Biochemist: The target is the tail terminator from an unclassified Caudoviricetes phage.

Target sequence: MVVVKDETPYANIELVLMEFLKTFGETDTVVPPDGVKGIQINRMAGEPDDGLTDYPRVRVLVYDDDYVEAQRTAEKIRQRIYTLDNGGHIVMPPEADVDLAGKTVLFDTARGDVPPENEAYPNPERVQVSGYYAFSLRRPN

Starting minibinder: MDFPDFDLDDPIDRLMARALRAVARRPERFSARAIRRLLRSAEKHGATPAARALLRRWLRRFER

In silico complex, binder last:
């Protein structure tokens, strides 16, 4: 008998975090329009997966022309992300992406590299506050 | 780079010091407009006069 390995995709961490962080503002993977507040979430290179656990690294950029407010928002985001560490979870709404809808995303770890920082990239004309986070998580179920 | 102009007992000055340290590390990556926005935020939230004066000096350097 041939045993087929689990082909369920790992959770799209960008979509998961867009849902998780939406209470802080408009979340997206693209830069918000000039003068519009927003939270940009992008997966970066991380560690290779091991077939059971995904190890994404994510950049979160807060856009707000008021730096003090951007920094406050970024720190609140940091604290909310930390609640996922050591077994936190997110239940995705039924209207979410087809691979996530109604499923639970369980986190093994959620860690920050550095405190939120004034960032010149991607647009040196804007106030942008960056945070970098590393996660480990299983396939959604 | 440390900036003795900031009053680190003042929470707004602490945030401005953090922001300006990031600028100082890679000044070529930032623009005058970004520095002007930092100054506006400092003024809005009541950063100390010394902090605001330092930010104005940095803004002038970028506007040349």
């Amino acid at each position: 008998m041939v045993v087929v390995k689990d082909e369920t995709p790992y959770a799209n961490i960008e979509l998961v975090l867009m849902e998780f962080l939406k209470t802080f503002g408009e979340t997206d993977t693209v830069v918000p329009p000039d003068g519009v507040k927003g939270i940009q979430i992008n997966r970066m290179a991380g560690e290779p997966d091991d077939g059971l656990t995904d190890y994404p690294r994510v950049r979160v950029l807060v856009y707000d022309d008021d730096y003090v407010e951007a920094q406050r928002t970024a720190e609140k985001i940091r604290q909310r992300i930390y609640t996922l560490d050591n077994g936190g979870h997110i239940v995705m709404p039924p209207e979410a992406d087809v691979d996530l809808a109604g499923k639970t995303v369980l986190f093994d770890t959620a860690r920050g590299d550095v405190p939120p920082e004034n960032e010149a990239y991607p647009n040196p004309e804007r106030v942008q506050v960056s945070g970098y986070y590393a996660f480990s998580l299983r396939r959604p179920n | 780079m440390d900036f003795p102009d900031f009053d680190l007992d003042d929470p707004i000055d602490r945030l401005m010091a953090r922001a300006l340290r990031a600028v100082a590390r890679r000044p070529e990556r930032f623009s005058a407009r970004a520095i002007r926005r930092l100054l506006r935020s400092a003024e809005k939230h009541g950063a100390t006069p010394a902090a605001r004066a330092l930010l104005r000096r940095w803004l002038r350097r970028f506007e040349r």

All structures and binding outcomes here are computed rather than measured.

What do p.Arg18Lys and p.Ala19Val do in the binder's first helix?

Structural biologist: They make a far poorer predicted binder, with no reliable pose. Arg18 only grazes the target, but Ala19 nestles against its Tyr67 and Asn118, where branched valine may not fit.

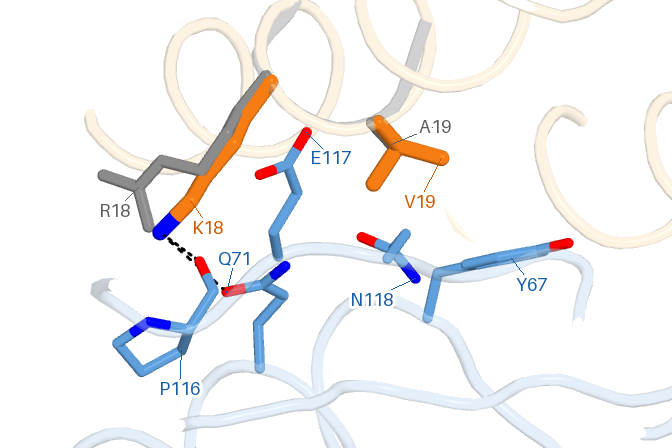
Swaps p.Arg18Lys and p.Ala19Val near target Tyr67 and Asn118, with old side chains gray, new ones orange and target residues blue. In every panel, a dashed line is a polar contact in that particular model; the text follows the consensus of the predictions, so the two can differ.

Biochemist: And p.Ala19Val with p.Arg29His, in the connecting loop?

Structural biologist: Again the modelled interaction gets much weaker, and the pose is uncertain. Arg29 hardly reaches the target, so suspicion falls on the shared valine.

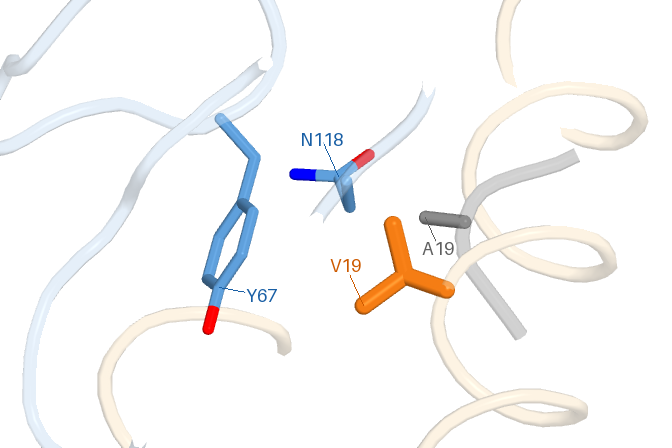
Swap p.Ala19Val beside target Tyr67 and Asn118.

Biochemist: What about p.Ser31Ala, also in that loop?

Structural biologist: It scores far below the start, with no convincing placement. Serine hydrogen-bonds to the target's Glu125 and Pro124 backbone, so this design probably depends on its hydroxyl.

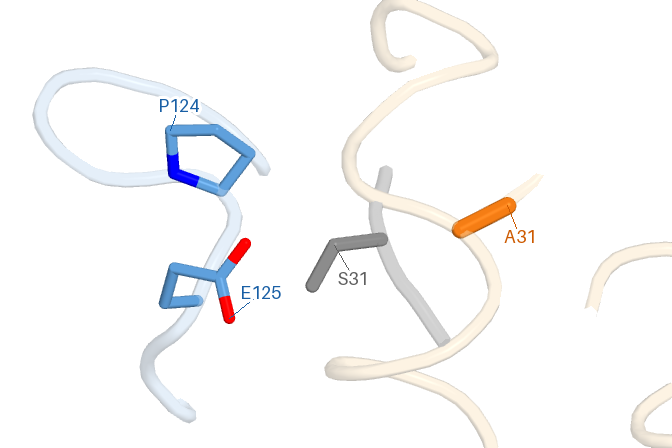
Swap p.Ser31Ala, overlaid on the earlier pose, near target Pro124 and Glu125.

Biochemist: Suppose we combine p.Arg25Tyr in the first helix with p.Arg33Phe in the second?

Structural biologist: That is predicted to be harmful. Tyr25 gives up the salt bridge to target Glu117, Phe33 shifts from target Glu125 to Pro124, and Ser31 disengages. Aromatic rings may suit this acidic stretch poorly.

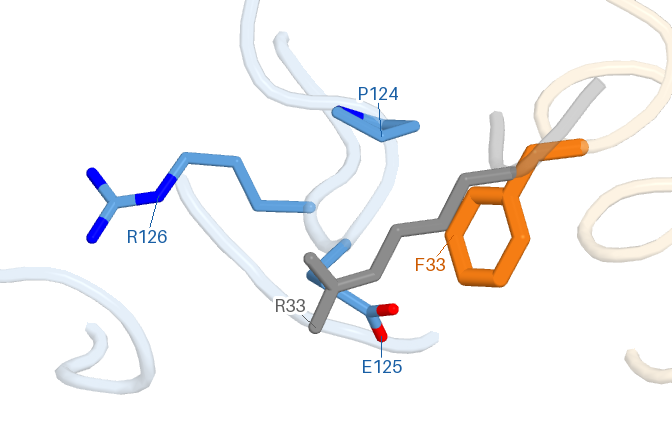
Swap p.Arg33Phe near target Pro124 and Glu125.

Biochemist: How do p.Ala19Gly and, in the second helix, p.Arg37Val fare?

Structural biologist: The modelled interaction gets stronger, and both carry forward. Gly19 adds a backbone hydrogen bond to target Tyr67, perhaps because the helix can sit closer. Binder Leu15 and Met16 also engage that tyrosine, while Arg18 bonds to target Gln71. Val37 still touches target Val127 but loses arginine's links to Asp65 and Glu125, and Ser31 lets go. Neither swap can take sole credit.

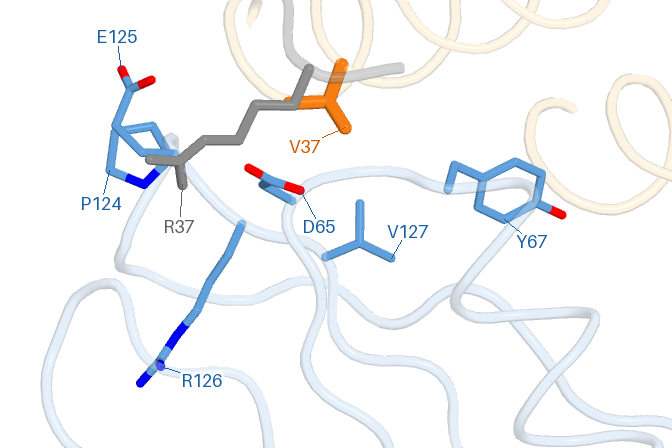
Swap p.Arg37Val near target Asp65, Glu125 and Val127.

Biochemist: Does p.Arg26His in the loop matter?

Structural biologist: It scores level with the best design so far and is left out. Neither side chain makes lasting contact with the target.

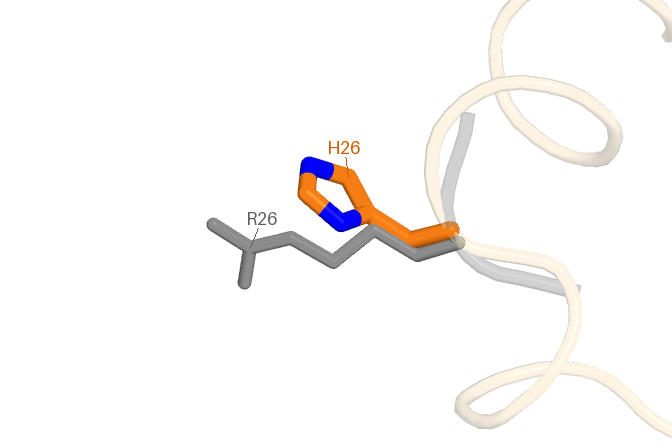
Swap p.Arg26His, with no target residue close enough to draw.

Biochemist: And p.Phe30Trp, further along the loop?

Structural biologist: This candidate is a much better predicted binder and becomes the best design so far. Phenylalanine lies against target Glu119 and Ala120, and tryptophan covers Asn118 too. The broader ring seems to outweigh contacts lost at binder Leu15, Gly19 and Val37.

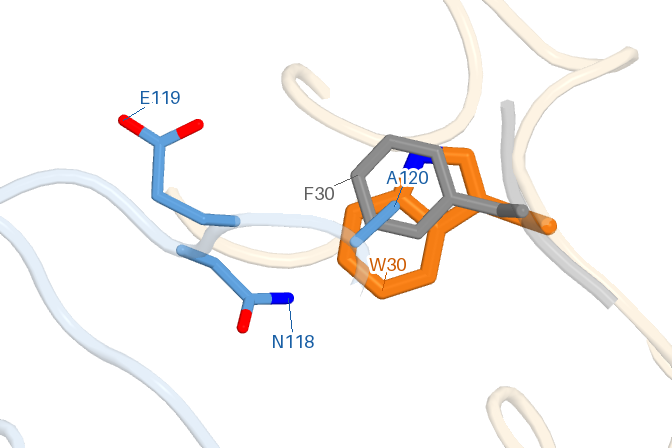
Swap p.Phe30Trp against target Asn118, Glu119 and Ala120.

Biochemist: What comes of p.Pro11Glu in the first helix and p.Ala34His in the second?

Structural biologist: Together they are predicted to be helpful, and both stay. Proline made no stable contact, whereas Glu11 forms a salt bridge with target Arg72. Alanine only brushed target Pro124; His34 rests against it and Ala120 and hydrogen-bonds to the Tyr121 backbone. Either could explain the gain.

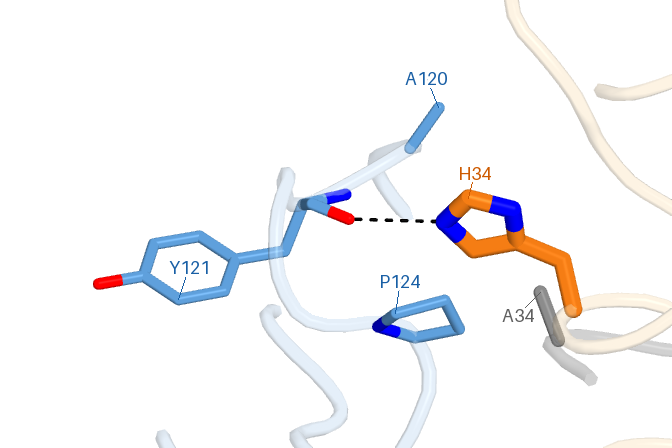
Swap p.Ala34His among target Ala120, Tyr121 and Pro124.

Biochemist: What about p.Trp30Tyr with p.His34Tyr?

Structural biologist: The candidate scores far below the best design so far. Both tyrosines hydrogen-bond to target Asn118, but position 30 loses Glu119 and position 34 loses its hold on Ala120, Tyr121 and Pro124. The new bonds apparently cannot replace that fit.

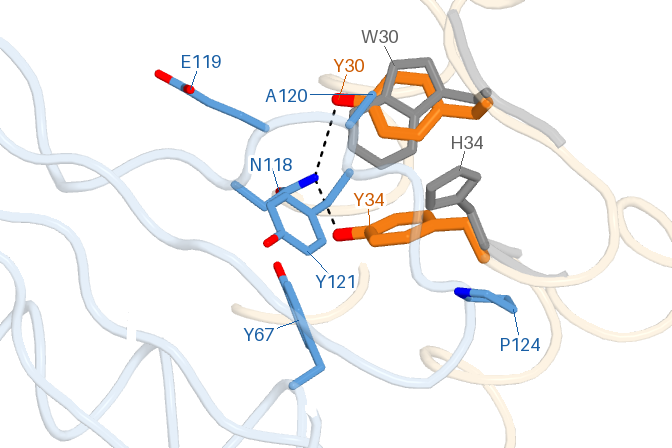
Swaps p.Trp30Tyr and p.His34Tyr near target Asn118, Ala120 and Pro124.

Biochemist: And p.Trp30Lys alone?

Structural biologist: It is predicted to be very harmful. Lysine leaves the target's Asn118 to Ala120 stretch and merely skims Tyr121 and Pro122. A flexible, charged chain seems a poor substitute for a flat ring.

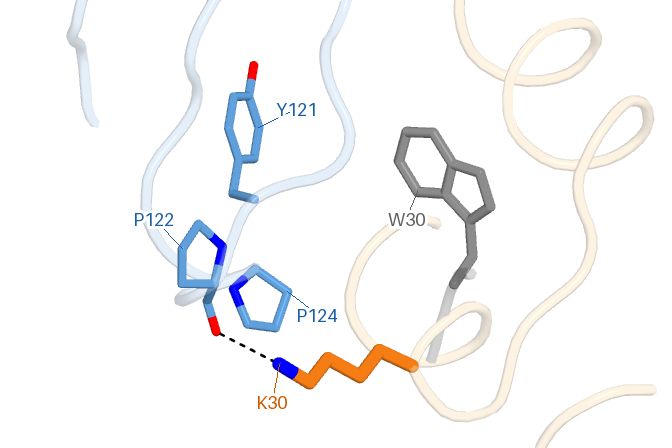
Swap p.Trp30Lys, with the old binder overlaid on the new pose, near target Tyr121 and Pro122.

Biochemist: How about p.Ser31Thr with p.Arg33Ala?

Structural biologist: The pair is predicted to be harmless, but no better, and is not kept. Position 31 now only grazes target Pro124 with either residue. Ala33 still touches that proline, and arginine's salt bridge to target Glu125 appears dispensable.

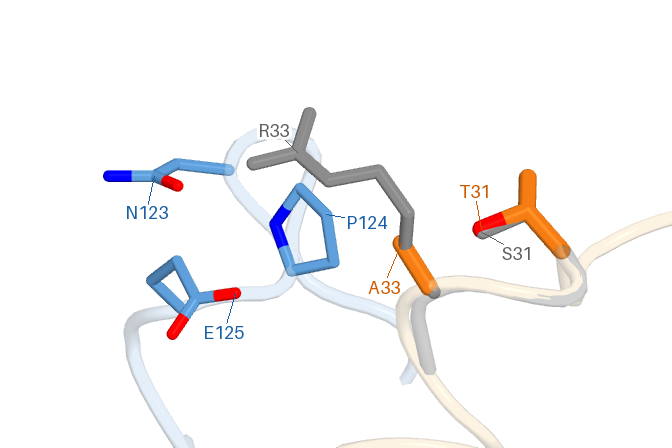
Swaps p.Arg33Ala and p.Ser31Thr near target Pro124 and Glu125.

Biochemist: What happens with p.Trp30Met and p.His34Lys?

Structural biologist: The modelled interaction weakens sharply. Met30 finds no lasting contact, and Lys34 keeps Ala120 but loses Pro124 and the Tyr121 bond. Flexible chains probably cover this target loop less well than the rings did.

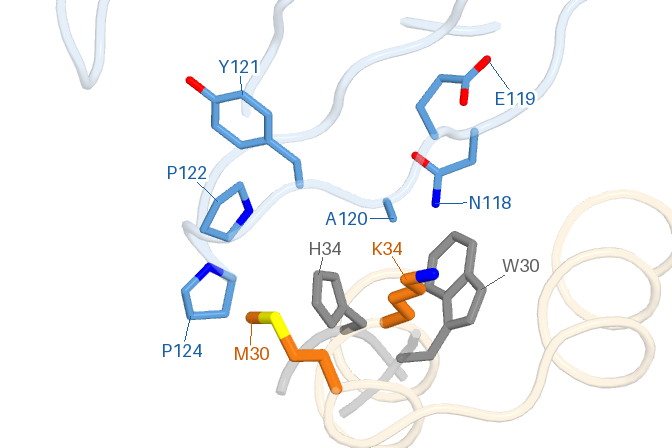
Swaps p.His34Lys and p.Trp30Met along target Asn118 to Pro124.

Biochemist: And p.Ile12Tyr, in the first helix, with p.His34Leu?

Structural biologist: That gives a far poorer predicted binder without a dependable pose. Tyrosine may be too bulky where isoleucine meets target Val68, and leucine cannot make histidine's hydrogen bond to Tyr121. Either might be responsible.

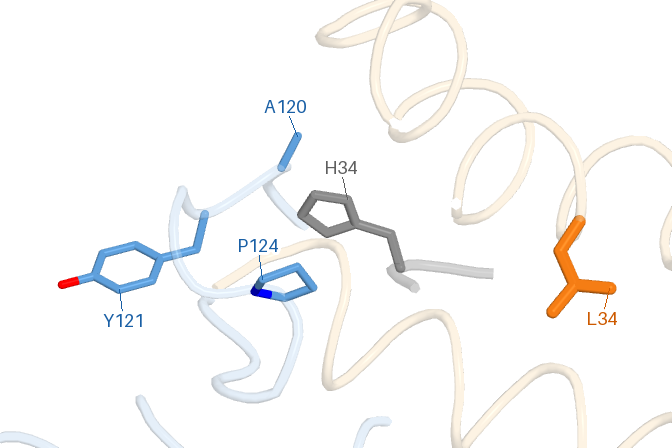
Swap p.His34Leu, overlaid on the earlier pose, near target Ala120, Tyr121 and Pro124.

Biochemist: Where do p.Glu11Asp and p.Arg18Tyr land?

Structural biologist: They score below the best design so far. The shorter Asp11 keeps the salt bridge to target Arg72 but no longer lies against it. Tyr18 preserves arginine's bond to the target's Pro116 backbone while trading the Gln71 hydrogen bond for packing. Both changes could contribute.

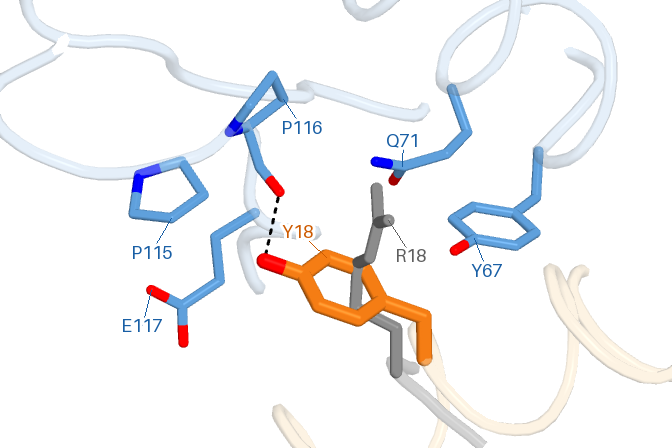
Swap p.Arg18Tyr near target Gln71 and Pro116.

Biochemist: What of p.Glu11Asn with p.Arg25Glu?

Structural biologist: The modelled interaction gets weaker. Neutral Asn11 loses target Arg72, and Glu25 replaces a salt bridge to target Glu117 with a like charge that stays out of contact. Lost charge pairing is the likely cause.

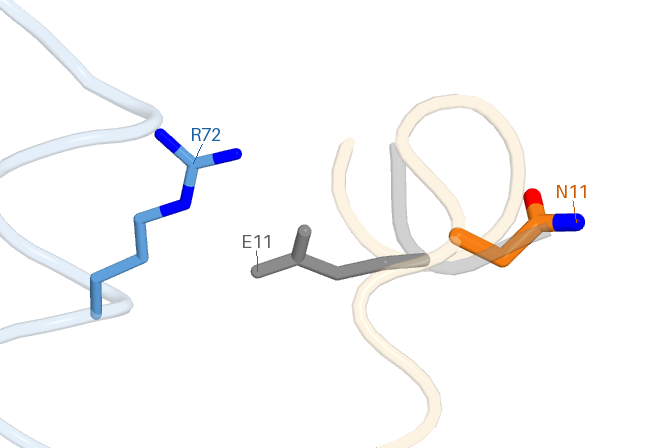
Swap p.Glu11Asn near target Arg72.

Biochemist: And p.Met16Ile in the first helix with p.Leu38Phe in the second?

Structural biologist: This is a poorer predicted binder. Both positions still touch target Tyr67, and Phe38 also reaches Asn118. Binder Arg18 and Ala22 lose target Pro116 and Glu117, respectively, hinting at a shifted helix, but the contacts give no clear explanation.

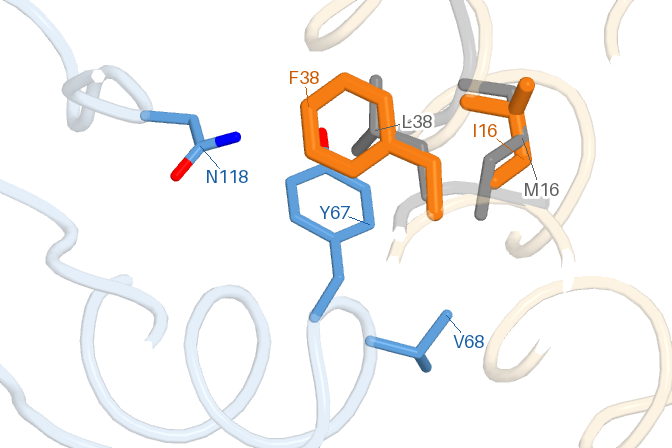
Swaps p.Leu38Phe and p.Met16Ile around target Tyr67 and Asn118.

Biochemist: How about p.Ala22Gly in the first helix and p.Ser41Arg in the second?

Structural biologist: They are predicted to be very harmful, leaving the pose unresolved. Ser41 hydrogen-bonds to target Asp66 and the backbone of Tyr67 and Val68, a snug site that arginine would probably overfill. Gly22 also removes the methyl group that meets target Glu117.

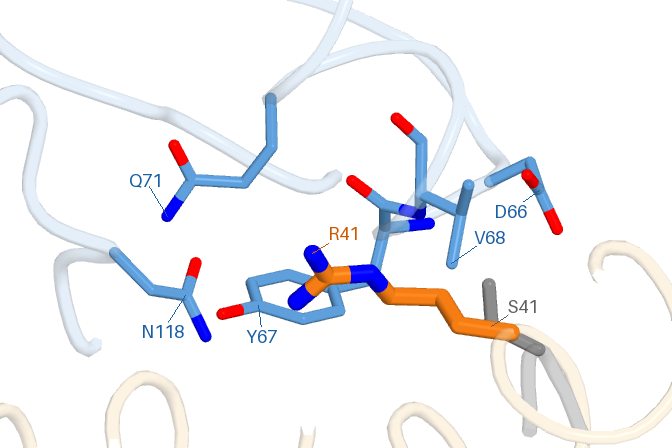
Swap p.Ser41Arg, overlaid on the earlier pose, near target Asp66, Tyr67 and Val68.

Biochemist: And p.Arg33Lys?

Structural biologist: It scores about the same and is not adopted. Like alanine, lysine keeps target Pro124 and drops the Glu125 salt bridge at no evident cost.

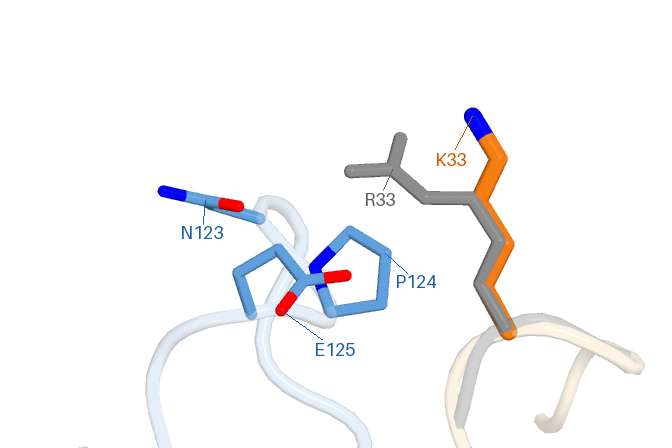
Swap p.Arg33Lys near target Pro124 and Glu125.

Biochemist: Which design comes out best overall?

Structural biologist: The one carrying p.Pro11Glu, p.Ala19Gly, p.Phe30Trp, p.Ala34His and p.Arg37Val. It is a far better predicted binder than the start, with a confidently modelled interface.

Final sequence: MDFPDFDLDDEIDRLMARGLRAVARRPERWSARHIRVLLRSAEKHGATPAARALLRRWLRRFER

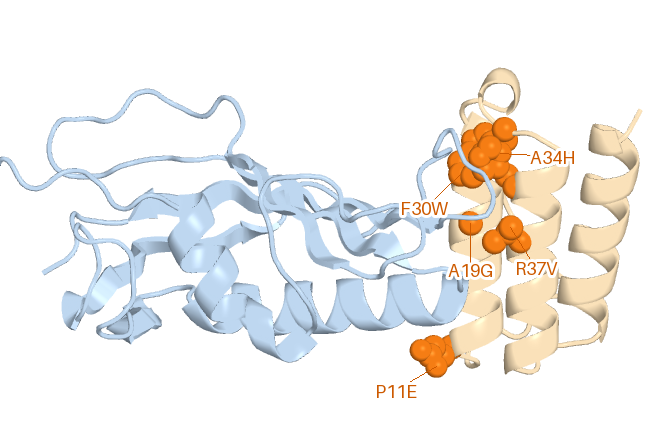
The final complex, with the target pale blue, the binder pale orange and changed side chains as orange spheres.

Biochemist: So what does this target want from a binder?

Structural biologist: The predictions favor covering two neighbouring patches. On the target's Pro116 to Glu125 loop, the clearest preference is for broad tryptophan at binder position 30, supported by a hydrogen-bonding histidine at 34.

Around target Tyr67 and Val68, they favor small residues at the close approaches, Gly19 and Ser41, surrounded by the binder's nonpolar Ile12, Leu15, Met16 and Leu38. At the edges, they favor binder Glu11 opposite Arg72, Arg25 opposite Glu117, and Arg18 bonding to Gln71 and Pro116. Most of these preferences rest on paired swaps, so they are less certain than the one for tryptophan.

Binder positions 26 and 33 tolerate some change, and serine or threonine is the safer choice at 31. The predictions argue against extra bulk at 12, 19 or 41, flexible chains or tyrosine at 30 and 34, and removing the complementary charges at 11 and 25.